A binder at this site must cover hydrophobic and aromatic side chains on the target's strands while also satisfying the amides, charges and exposed backbone of the loops around them. The target is a DUF3857 domain-containing protein from Adhaeribacter, and the binder is a helical minibinder of 63 residues. All structures and binding outcomes here are computed, not measured.

Target sequence: MFRQLLHFRSILFILLGLSSGATAQNLTKHDWSVGEVILTDGDTLKGAVSYYFQKELIQVKNANGFIQTFSPVNVTHFRVFNEQRQEFQTFRPFRYAPNPEEPTFKTPAFFEVVTEGKYTLIKRSCYVIRNLDPVPAYATHGQYYESYSVTRKKSDLNSYQLARLNAYFLYTPENKLIPLRHPKKNLEDLYQDKSVPMKAFIRQRNLSYKNPVALTRVVQYFNHL

Starting binder: SKEEERQELRQQIQITIEIRDKLEEQIAEAKGEGNDKATSINTDKRDIAQKLLNALEKKLKNV

Modelled complex:
């Protein structure tokens, strides 16, 4: 009888401690109360999931409080319940080249599955350092920054700031990972005989390849054709 | 609040350290492959990370 009341009070203290504003938001990890991790050996683990996305590690805490840590090489995929959206999010590991200048240097990472089909749209979020100095417009195509600024905001020609980058990729039926650095060109190269209906759909709906929601709709429609 | 600002800065410092450390790993890998272009690019990025880290630490001291 006391155990349920003490557990409830302990949970409330933890939540109140987090909400009391020592850190209103954790920038280094994502937490979900409900998750499922499928390991490469076929085992399924259920519990709370923490994803440390700068380190590419997940932790799974089971009902007994036992914590296990995994890297992308140990995981087939994991699913977590997003309480705000009331839906599951799926993460899959892929090997990718973080630097275009080093295409042979690939590292494993978790990617969120945005929409699944013949071509699967995936994304990876990470922190990068943004230079506030002007850059040519062609150098910024295909980069989806969130508006969060974590550094000084006054005008300064050599100011750098942390920014959260959402990078998008297509996973193809040939098991290739195509970075969408130039989403319009990258996708138009795939349309082939579907180019006319794709362009009509995009025009009719006034969709922009520069908008991630529109990009998702474009890929979903492409998969339907 | 000032304590919330300090905590946010500590997290930004930790993230910037992790970015710098990852760049140091990439520099070592690029050097091991003999890839001078990637070595130079990653070194420049690592130096920028260090500059941001220094600025964040100064800002934390002044909060």
């Amino acid at each position: 009888m006391f155990r349920q009341l003490l557990h409830f009070r302990s949970i409330l203290f933890i939540l109140l401690g987090l909400s009391s504003g020592a850190t209103a938001q954790n920038l280094t990890k994502h937490d979900w109360s409900v998750g499922e991790v499928i390991l490469t050996d076929g085992d399924t683990l259920k519990g709370a999931v923490s994803y440390y996305f700068q380190k590419e590690l997940i932790q799974v805490k089971n009902a007994n409080g036992f914590i296990q840590t995994f890297s992308p090489v140990n995981v087939t995929h994991f699913r977590v319940f997003n309480e705000q959206r009331q839906e599951f999010q799926t993460f899959r590991p892929f090997r990718y080249a973080p630097n275009p200048e080093e295409p042979t240097f690939k590292t494993p990472a978790f990617f969120e599955v945005v929409t699944e089909g013949k071509y699967t749209l995936i994304k990876r979020s990470c922190y990068v350092i943004r230079n506030l100095d002007p850059v040519p417009a062609y150098a910024t195509h295909g980069q989806y920054y969130e508006s969060y600024s974590v550094t000084r905001k006054k005008s300064d020609l050599n100011s750098y700031q942390l920014a959260r980058l959402n990078a998008y990729f297509l996973y193809t039926p040939e098991n290739k990972l195509i970075p969408l650095r130039h989403p319009k060109k990258n996708l138009e190269d795939l349309y082939q005989d579907k180019s006319v209906p794709m362009k009509a759909f995009i025009r009719q709906r006034n969709l922009s390849y520069k908008n991630p929601v529109a990009l998702t709709r474009v890929v979903q429609y492409f998969n339907h054709l | 609040s000032k304590e919330e600002e300090r905590q946010e800065l500590r997290q930004q410092i930790q993230i910037t350290i992790e970015i710098r450390d990852k760049l140091e790993e990439q520099i070592a890998e690029a050097k091991g492959e003999g890839n001078d272009k990637a070595t130079s690019i990653n070194t420049d990025k690592r130096d920028i990370a260090q500059k941001l880290l220094n600025a964040l630490e100064k800002k934390l001291k002044n909060v």

At the start, binder I15 and I19 on helix 1 and I48 and L52 on helix 2 cover a patch that includes target Y127, I129, Y160 and L162. Binder Q11 and Q12 hydrogen-bond to loop backbone, while binder Q26 and N42 both bond to target N99.

## Mutant 1: A30S and A49P

With A30S and A49P, the complex is predicted to stay about as stable as before. Binder S30 only grazes target E102, as alanine does. Binder P49 rests against target I129, but hydrogen bonds from binder Q12 to target V150 and binder N42 to target N99 disappear. Gains and losses may cancel, and the starting design stays.

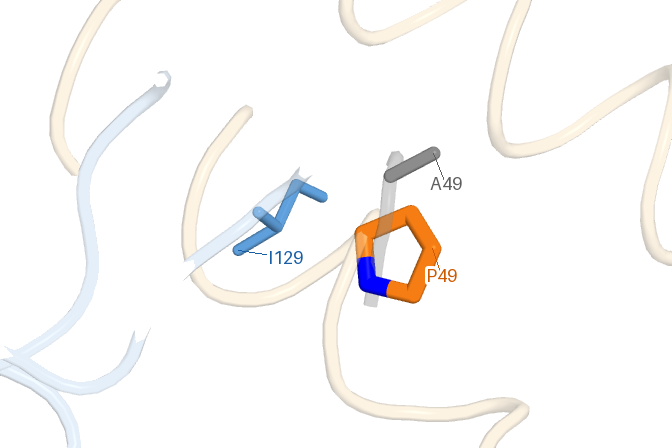
A49P beside target I129, with the old side chain gray, the new one orange and target residues blue. These views use one predicted model apiece and draw its polar contacts as dashes; the text counts only contacts that most of the models share.

## Mutant 2: E8G and I19L

Swapping in E8G and I19L is expected to leave an about equally good binder, and neither is kept. Binder E8 has little contact to lose. Binder L19 covers target Y127 and I129 just as isoleucine does, suggesting that this patch accepts either aliphatic shape.

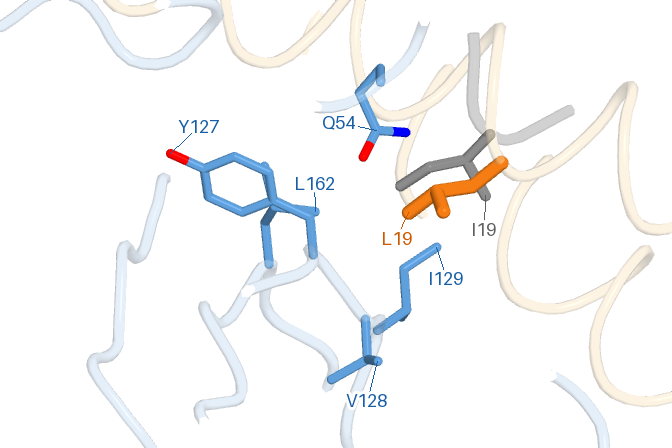
I19L with target Q54, Y127, V128, I129 and L162.

## Mutant 3: Q11W

Prediction for the binder: Q11W makes it bind the target far worse. Binder Q11 lies against target L27 and hydrogen-bonds to its backbone. Tryptophan moves onto target Y127, the binder shifts, and binder Q12 loses its bond to the target V150 backbone. The ring apparently cannot repay these losses, so glutamine stays.

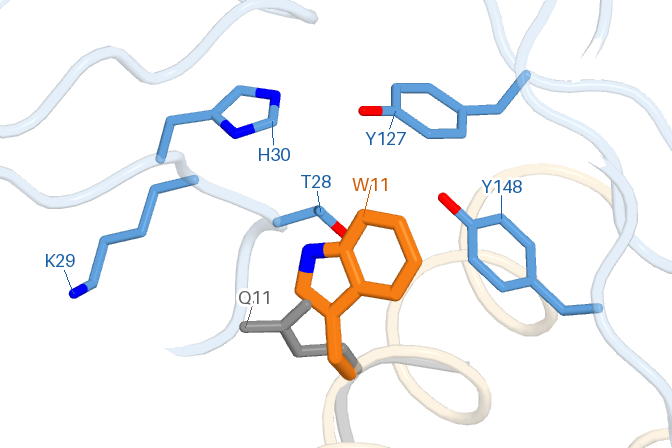
Q11W with target T28, K29, H30, Y127 and Y148, the old binder overlaid on the new pose.

## Mutant 4: K37Y and N42K

With K37Y and N42K, the modelled complex holds about as well as before. Binder Y37 gives up the salt bridge to target E101 and finds no lasting partner. Binder K42 trades hydrogen bonds to target N99 and E102 for a salt bridge to that glutamate, which may compensate. The pair is not kept.

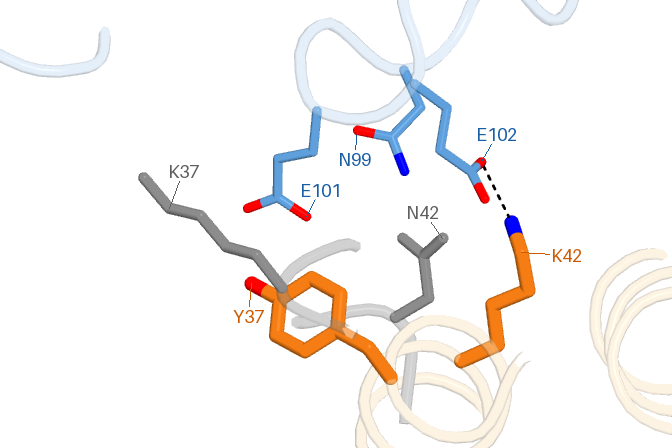
N42K and K37Y with target N99, E101 and E102.

## Mutant 5: E4N

Swapping in E4N leaves predicted binding about the same. Neither side chain at this early position in helix 1 holds a contact with the target, which probably explains the indifference. The starting design remains the best design so far.

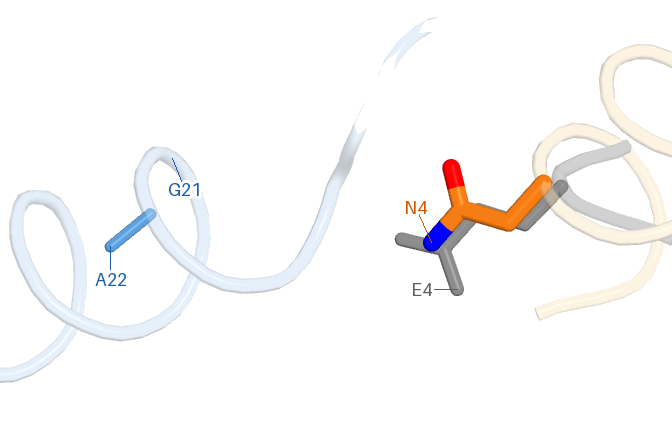
E4N with target G21 and A22.

## Mutant 6: E18H

Prediction for the binder: E18H makes it bind the target better. Binder E18 forms a salt bridge with target K55, whereas histidine settles against target Q54 and hydrogen-bonds to its backbone. Binder E4 also reaches target T23. In this pose, the backbone bond may be worth more than a charge pair competing with water. E18H is carried forward.

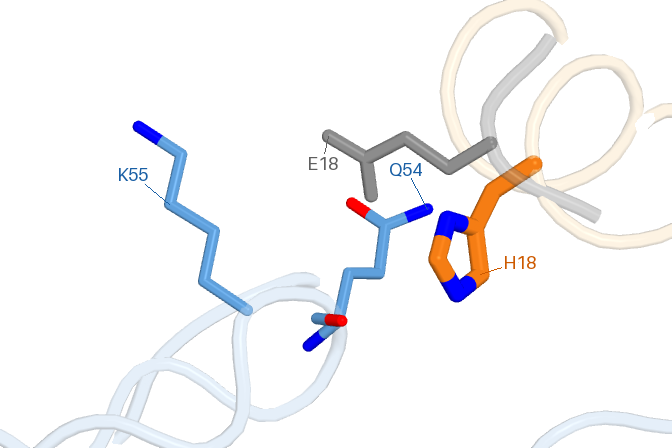
E18H with target Q54 and K55.

## Mutant 7: Q11N and Q26Y

Owing to Q11N and Q26Y, the complex is predicted to weaken greatly, and both are dropped. Beforehand, binder Q11 bonds to the backbone of target Q25 and L27, and binder Q26 to target N99. The mutant cannot be placed reliably, so contacts cannot divide the blame.

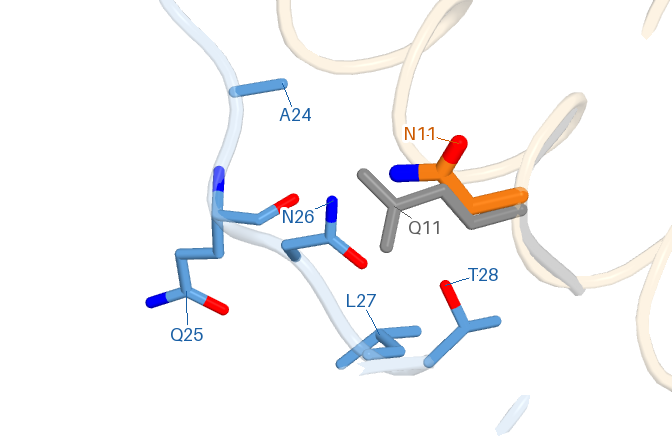
Q11N with target A24, Q25, N26, L27 and T28, the mutant overlaid on the earlier pose.

## Mutant 8: Q26Y and N54D

Swapping in Q26Y and N54D is expected to leave a far weaker binder. The pair removes the amide that bonds to target N99 and adds a charge at binder position 54, which has no regular target partner. With no trustworthy pose, the cause remains open. Neither is kept.

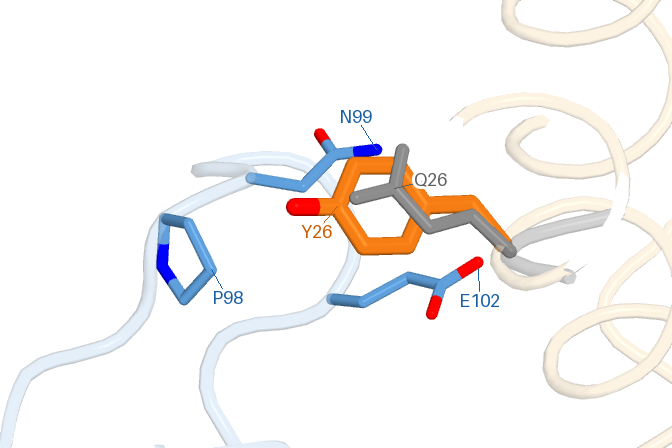
Q26Y with target P98, N99 and E102, the mutant overlaid on the earlier pose.

## Mutant 9: Q11N

Prediction for the binder: Q11N alone makes it bind far worse. Asparagine is one methylene shorter and only skims target A24, Q25 and L27, apparently unable to reach the backbone that glutamine holds in this pose. Binder Q26 also loses its bond to target N99. Q11N is dropped, and could by itself account for mutant 7.

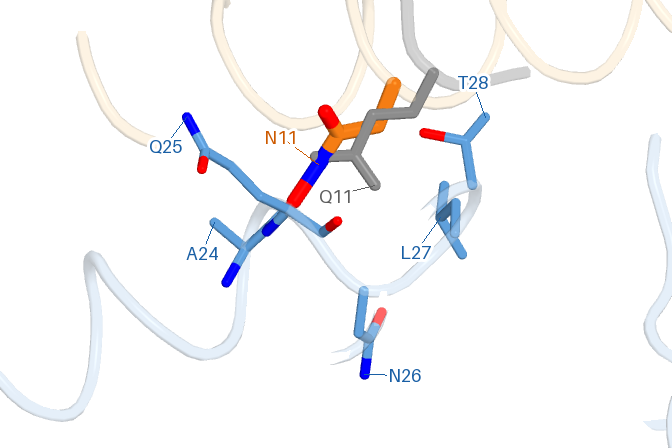
Q11N with target A24, Q25, N26, L27 and T28.

## Mutant 10: E5R and K59M

Owing to E5R and K59M, the modelled complex weakens sharply, and the pair is discarded. Binder E5 has no persistent contact, and binder K59 only brushes target K153. The mutant's placement is uncertain, and these sparse contacts do not explain the loss.

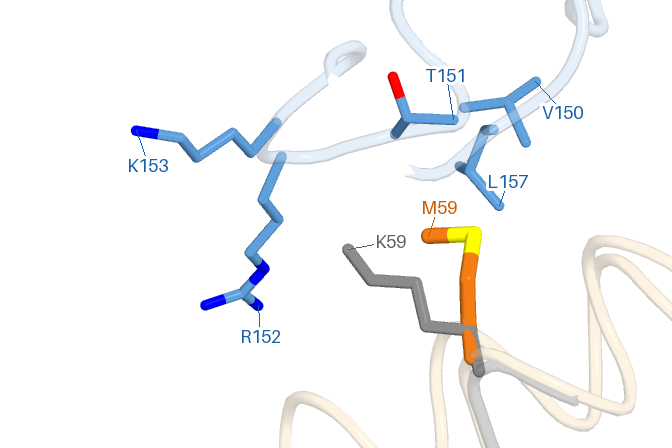
K59M with target V150, T151, R152, K153 and L157, the mutant overlaid on the earlier pose.

## Mutant 11: Q26Y and E29I

Swapping in Q26Y and E29I is predicted to give a stronger binder. Binder Y26 leaves target N99 and E102 for target P98, F105 and T107, a surface suited to an aromatic ring. Binder I29 stays on target F105 and removes a negative charge near target E102. The binder repositions, bringing its I15 onto target Y148 and breaking the bond from its Q11 to the target L27 backbone.

Given mutants 7 and 8, tyrosine may need this neighbouring isoleucine, although neither substitution is tested alone. Both join E18H in the best design so far.

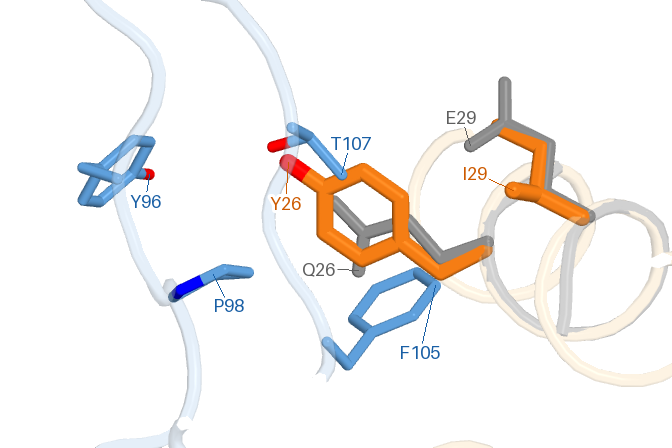
Q26Y and E29I with target Y96, P98, F105 and T107, the old binder overlaid on the new pose.

## Mutant 12: I41K and I48T

Prediction for the binder: I41K and I48T make it bind worse. Binder K41 gains a salt bridge to target E101 but loses isoleucine's contacts with target N99 and E102. Binder T48 still meets target Y160, with less nonpolar surface to offer. The pose moves and binder I15 leaves target Y148, so lost packing may outweigh the charge pair. Both isoleucines stay.

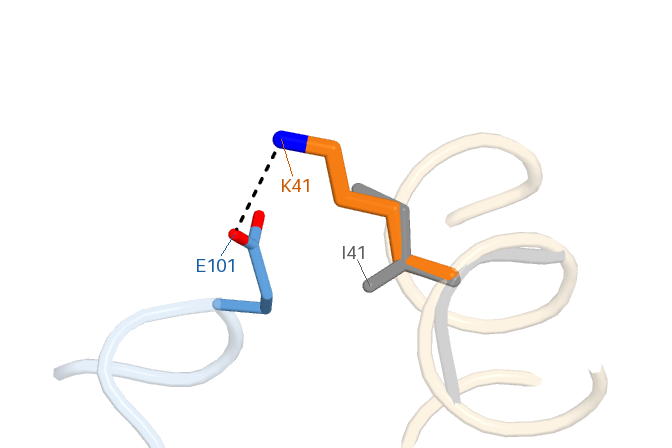
I41K with target E101, the old binder overlaid on the new pose.

## Mutant 13: I15L and A30M

Owing to I15L and A30M, the complex is predicted to weaken greatly. In a shifted pose, binder L15 exchanges target Y148 for Q54, and binder M30 loses alanine's seat on target F105, scarcely reaching target E102. Altered branching, excess bulk or both could be responsible. Neither substitution is kept.

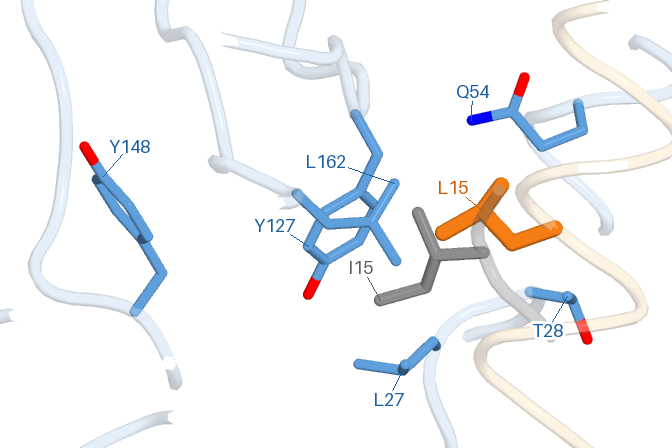
I15L with target L27, T28, Q54, Y127, Y148 and L162.

## Mutant 14: Q11N and H18E

Swapping in Q11N and H18E is expected to give a stronger binder, and both are carried forward. Binder E18 keeps histidine's contacts with target T28 and Q54, leaves target K55 and adds a hydrogen bond to target T28. Binder N11 rests on target L27 as glutamine does.

The contrast with mutants 6 and 9 probably reflects the pose adopted in mutant 11. Binder Q11 no longer has backbone bonds to lose, and position 18 now lies against a threonine. The separate contributions are unknown.

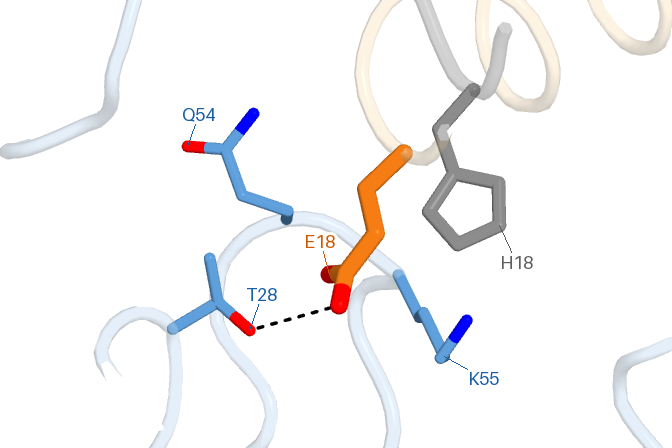
H18E with target T28, Q54 and K55.

## Mutant 15: E18R and K22E

Prediction for the binder: E18R and K22E make it bind far worse. Binder R18 bonds to target Q54 instead of T28. Binder E22 loses lysine's hydrogen bond to the target K55 backbone, plausibly because a carboxylate cannot donate one. The binder also shifts, taking its Q12 and I15 off target Y148 and bringing its E33 near the like-charged target E102. Both substitutions are dropped.

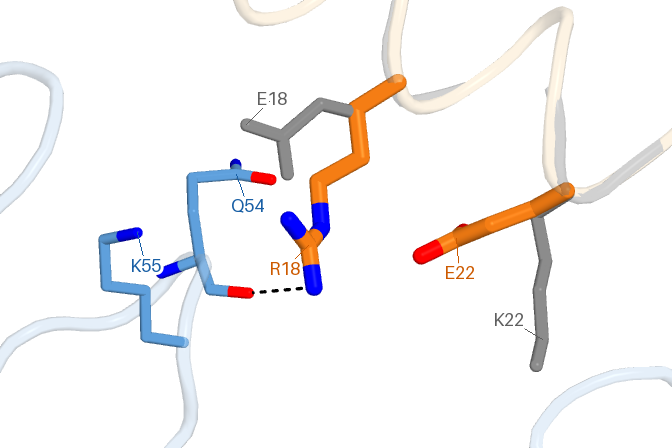
E18R and K22E with target Q54 and K55, the old binder overlaid on the new pose.

## Mutant 16: A49G

With A49G, the modelled complex stays about as stable as before. Alanine and glycine both make only glancing contact with target I129, so the methyl group seems to add little. The best design so far retains alanine.

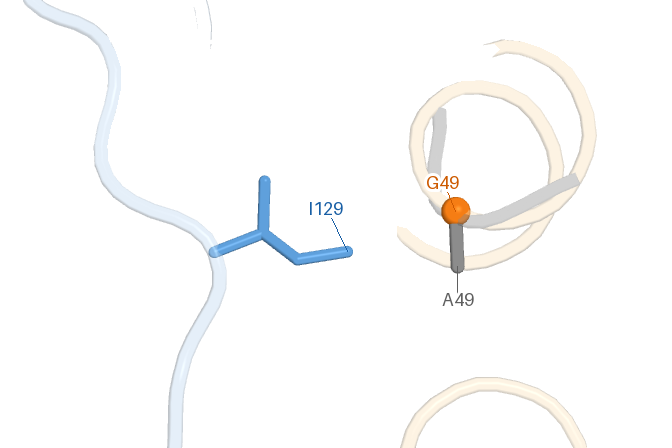
A49G with target I129.

## Mutant 17: Q12L and I19F

Swapping in Q12L and I19F is predicted to leave a weaker binder. Binder L12 moves from target Y148 and L162 to V150. Binder F19 keeps the strand contacts, adds target L162 and bonds through its own backbone to target Q54. However, binder I15, E18 and L52 lose their respective links to target Y148, T28 (the hydrogen bond) and L162. The larger ring may crowd its neighbours, though Q12L could also be responsible. Neither is kept.

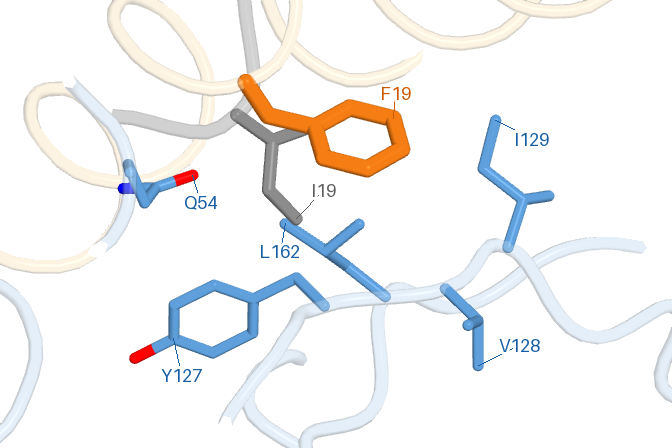
I19F with target Q54, Y127, V128, I129 and L162.

## Mutant 18: Q12M and T16V

Prediction for the binder: Q12M and T16V make little difference to binding. Binder M12 reproduces glutamine's contacts with target Y148 and L162. Binder V16 closes onto target L162 as binder L52 comes away from it, perhaps an even exchange. The pair is not carried forward.

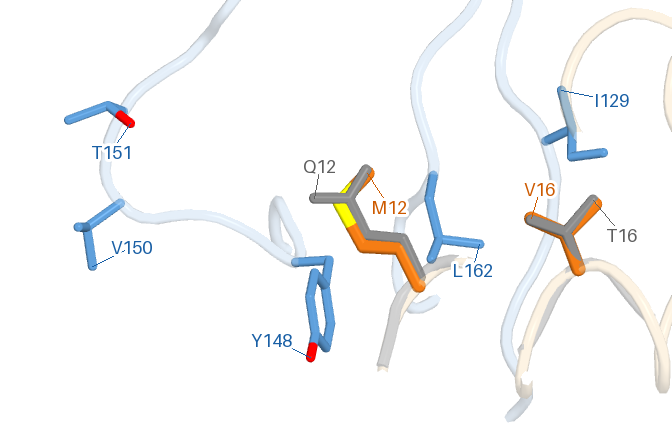
Q12M and T16V with target I129, Y148, V150, T151 and L162.

## The final design

The best design overall is mutant 14, with a confidently modelled interface and far better predicted binding than the start. It carries Q11N, Q26Y and E29I, with position 18 back at its original glutamate.

Final binder: SKEEERQELRNQIQITIEIRDKLEEYIAIAKGEGNDKATSINTDKRDIAQKLLNALEKKLKNV

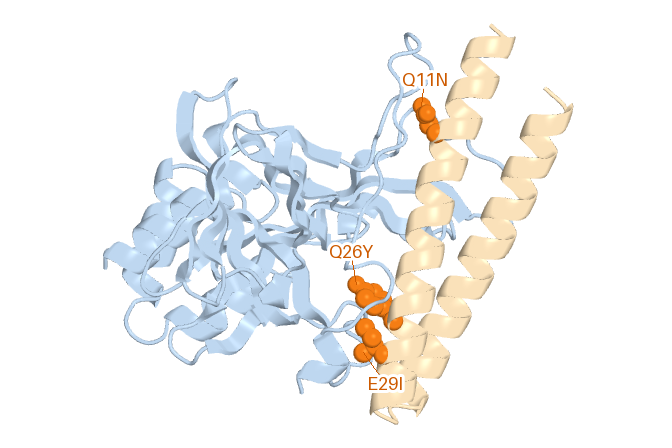
The final complex, with the target pale blue, the binder pale orange and side chains that differ from the start as orange spheres.

## What this target wants

The predictions favor aliphatic side chains over the target's strands: binder I15 on target Y127, L162 and the loop residues L27 and Y148, binder I19 on target Y127 through I129, binder I48 on target Y160, and binder L52 on target I129 and L162. Leucine at binder position 19 and methionine at 12 appear tolerated where tested. Around target F105, the favored binder combination is aromatic Y26, aliphatic I29 and small A30.

At the polar edges, the predictions favor hydrogen-bond partners: binder E18 for target T28, binder K22 for the target K55 backbone, and binder N42 and K45 for target N99. Binder positions 11 and 18 seem to depend on the pose. Glutamine and histidine suit the earlier one, in which position 11 grips loop backbone, while asparagine and glutamate together suit the later one.

The predictions argue against tryptophan at binder position 11, reversing the charges at 18 and 22 together, and making 41 and 48 both polar. They also disfavor I15L with A30M, Q12L with I19F and, for unclear reasons, E5R with K59M and Q26Y with N54D. Once binder I15 reaches target Y148, every mutant predicted to bind worse loses that contact, so it appears worth preserving.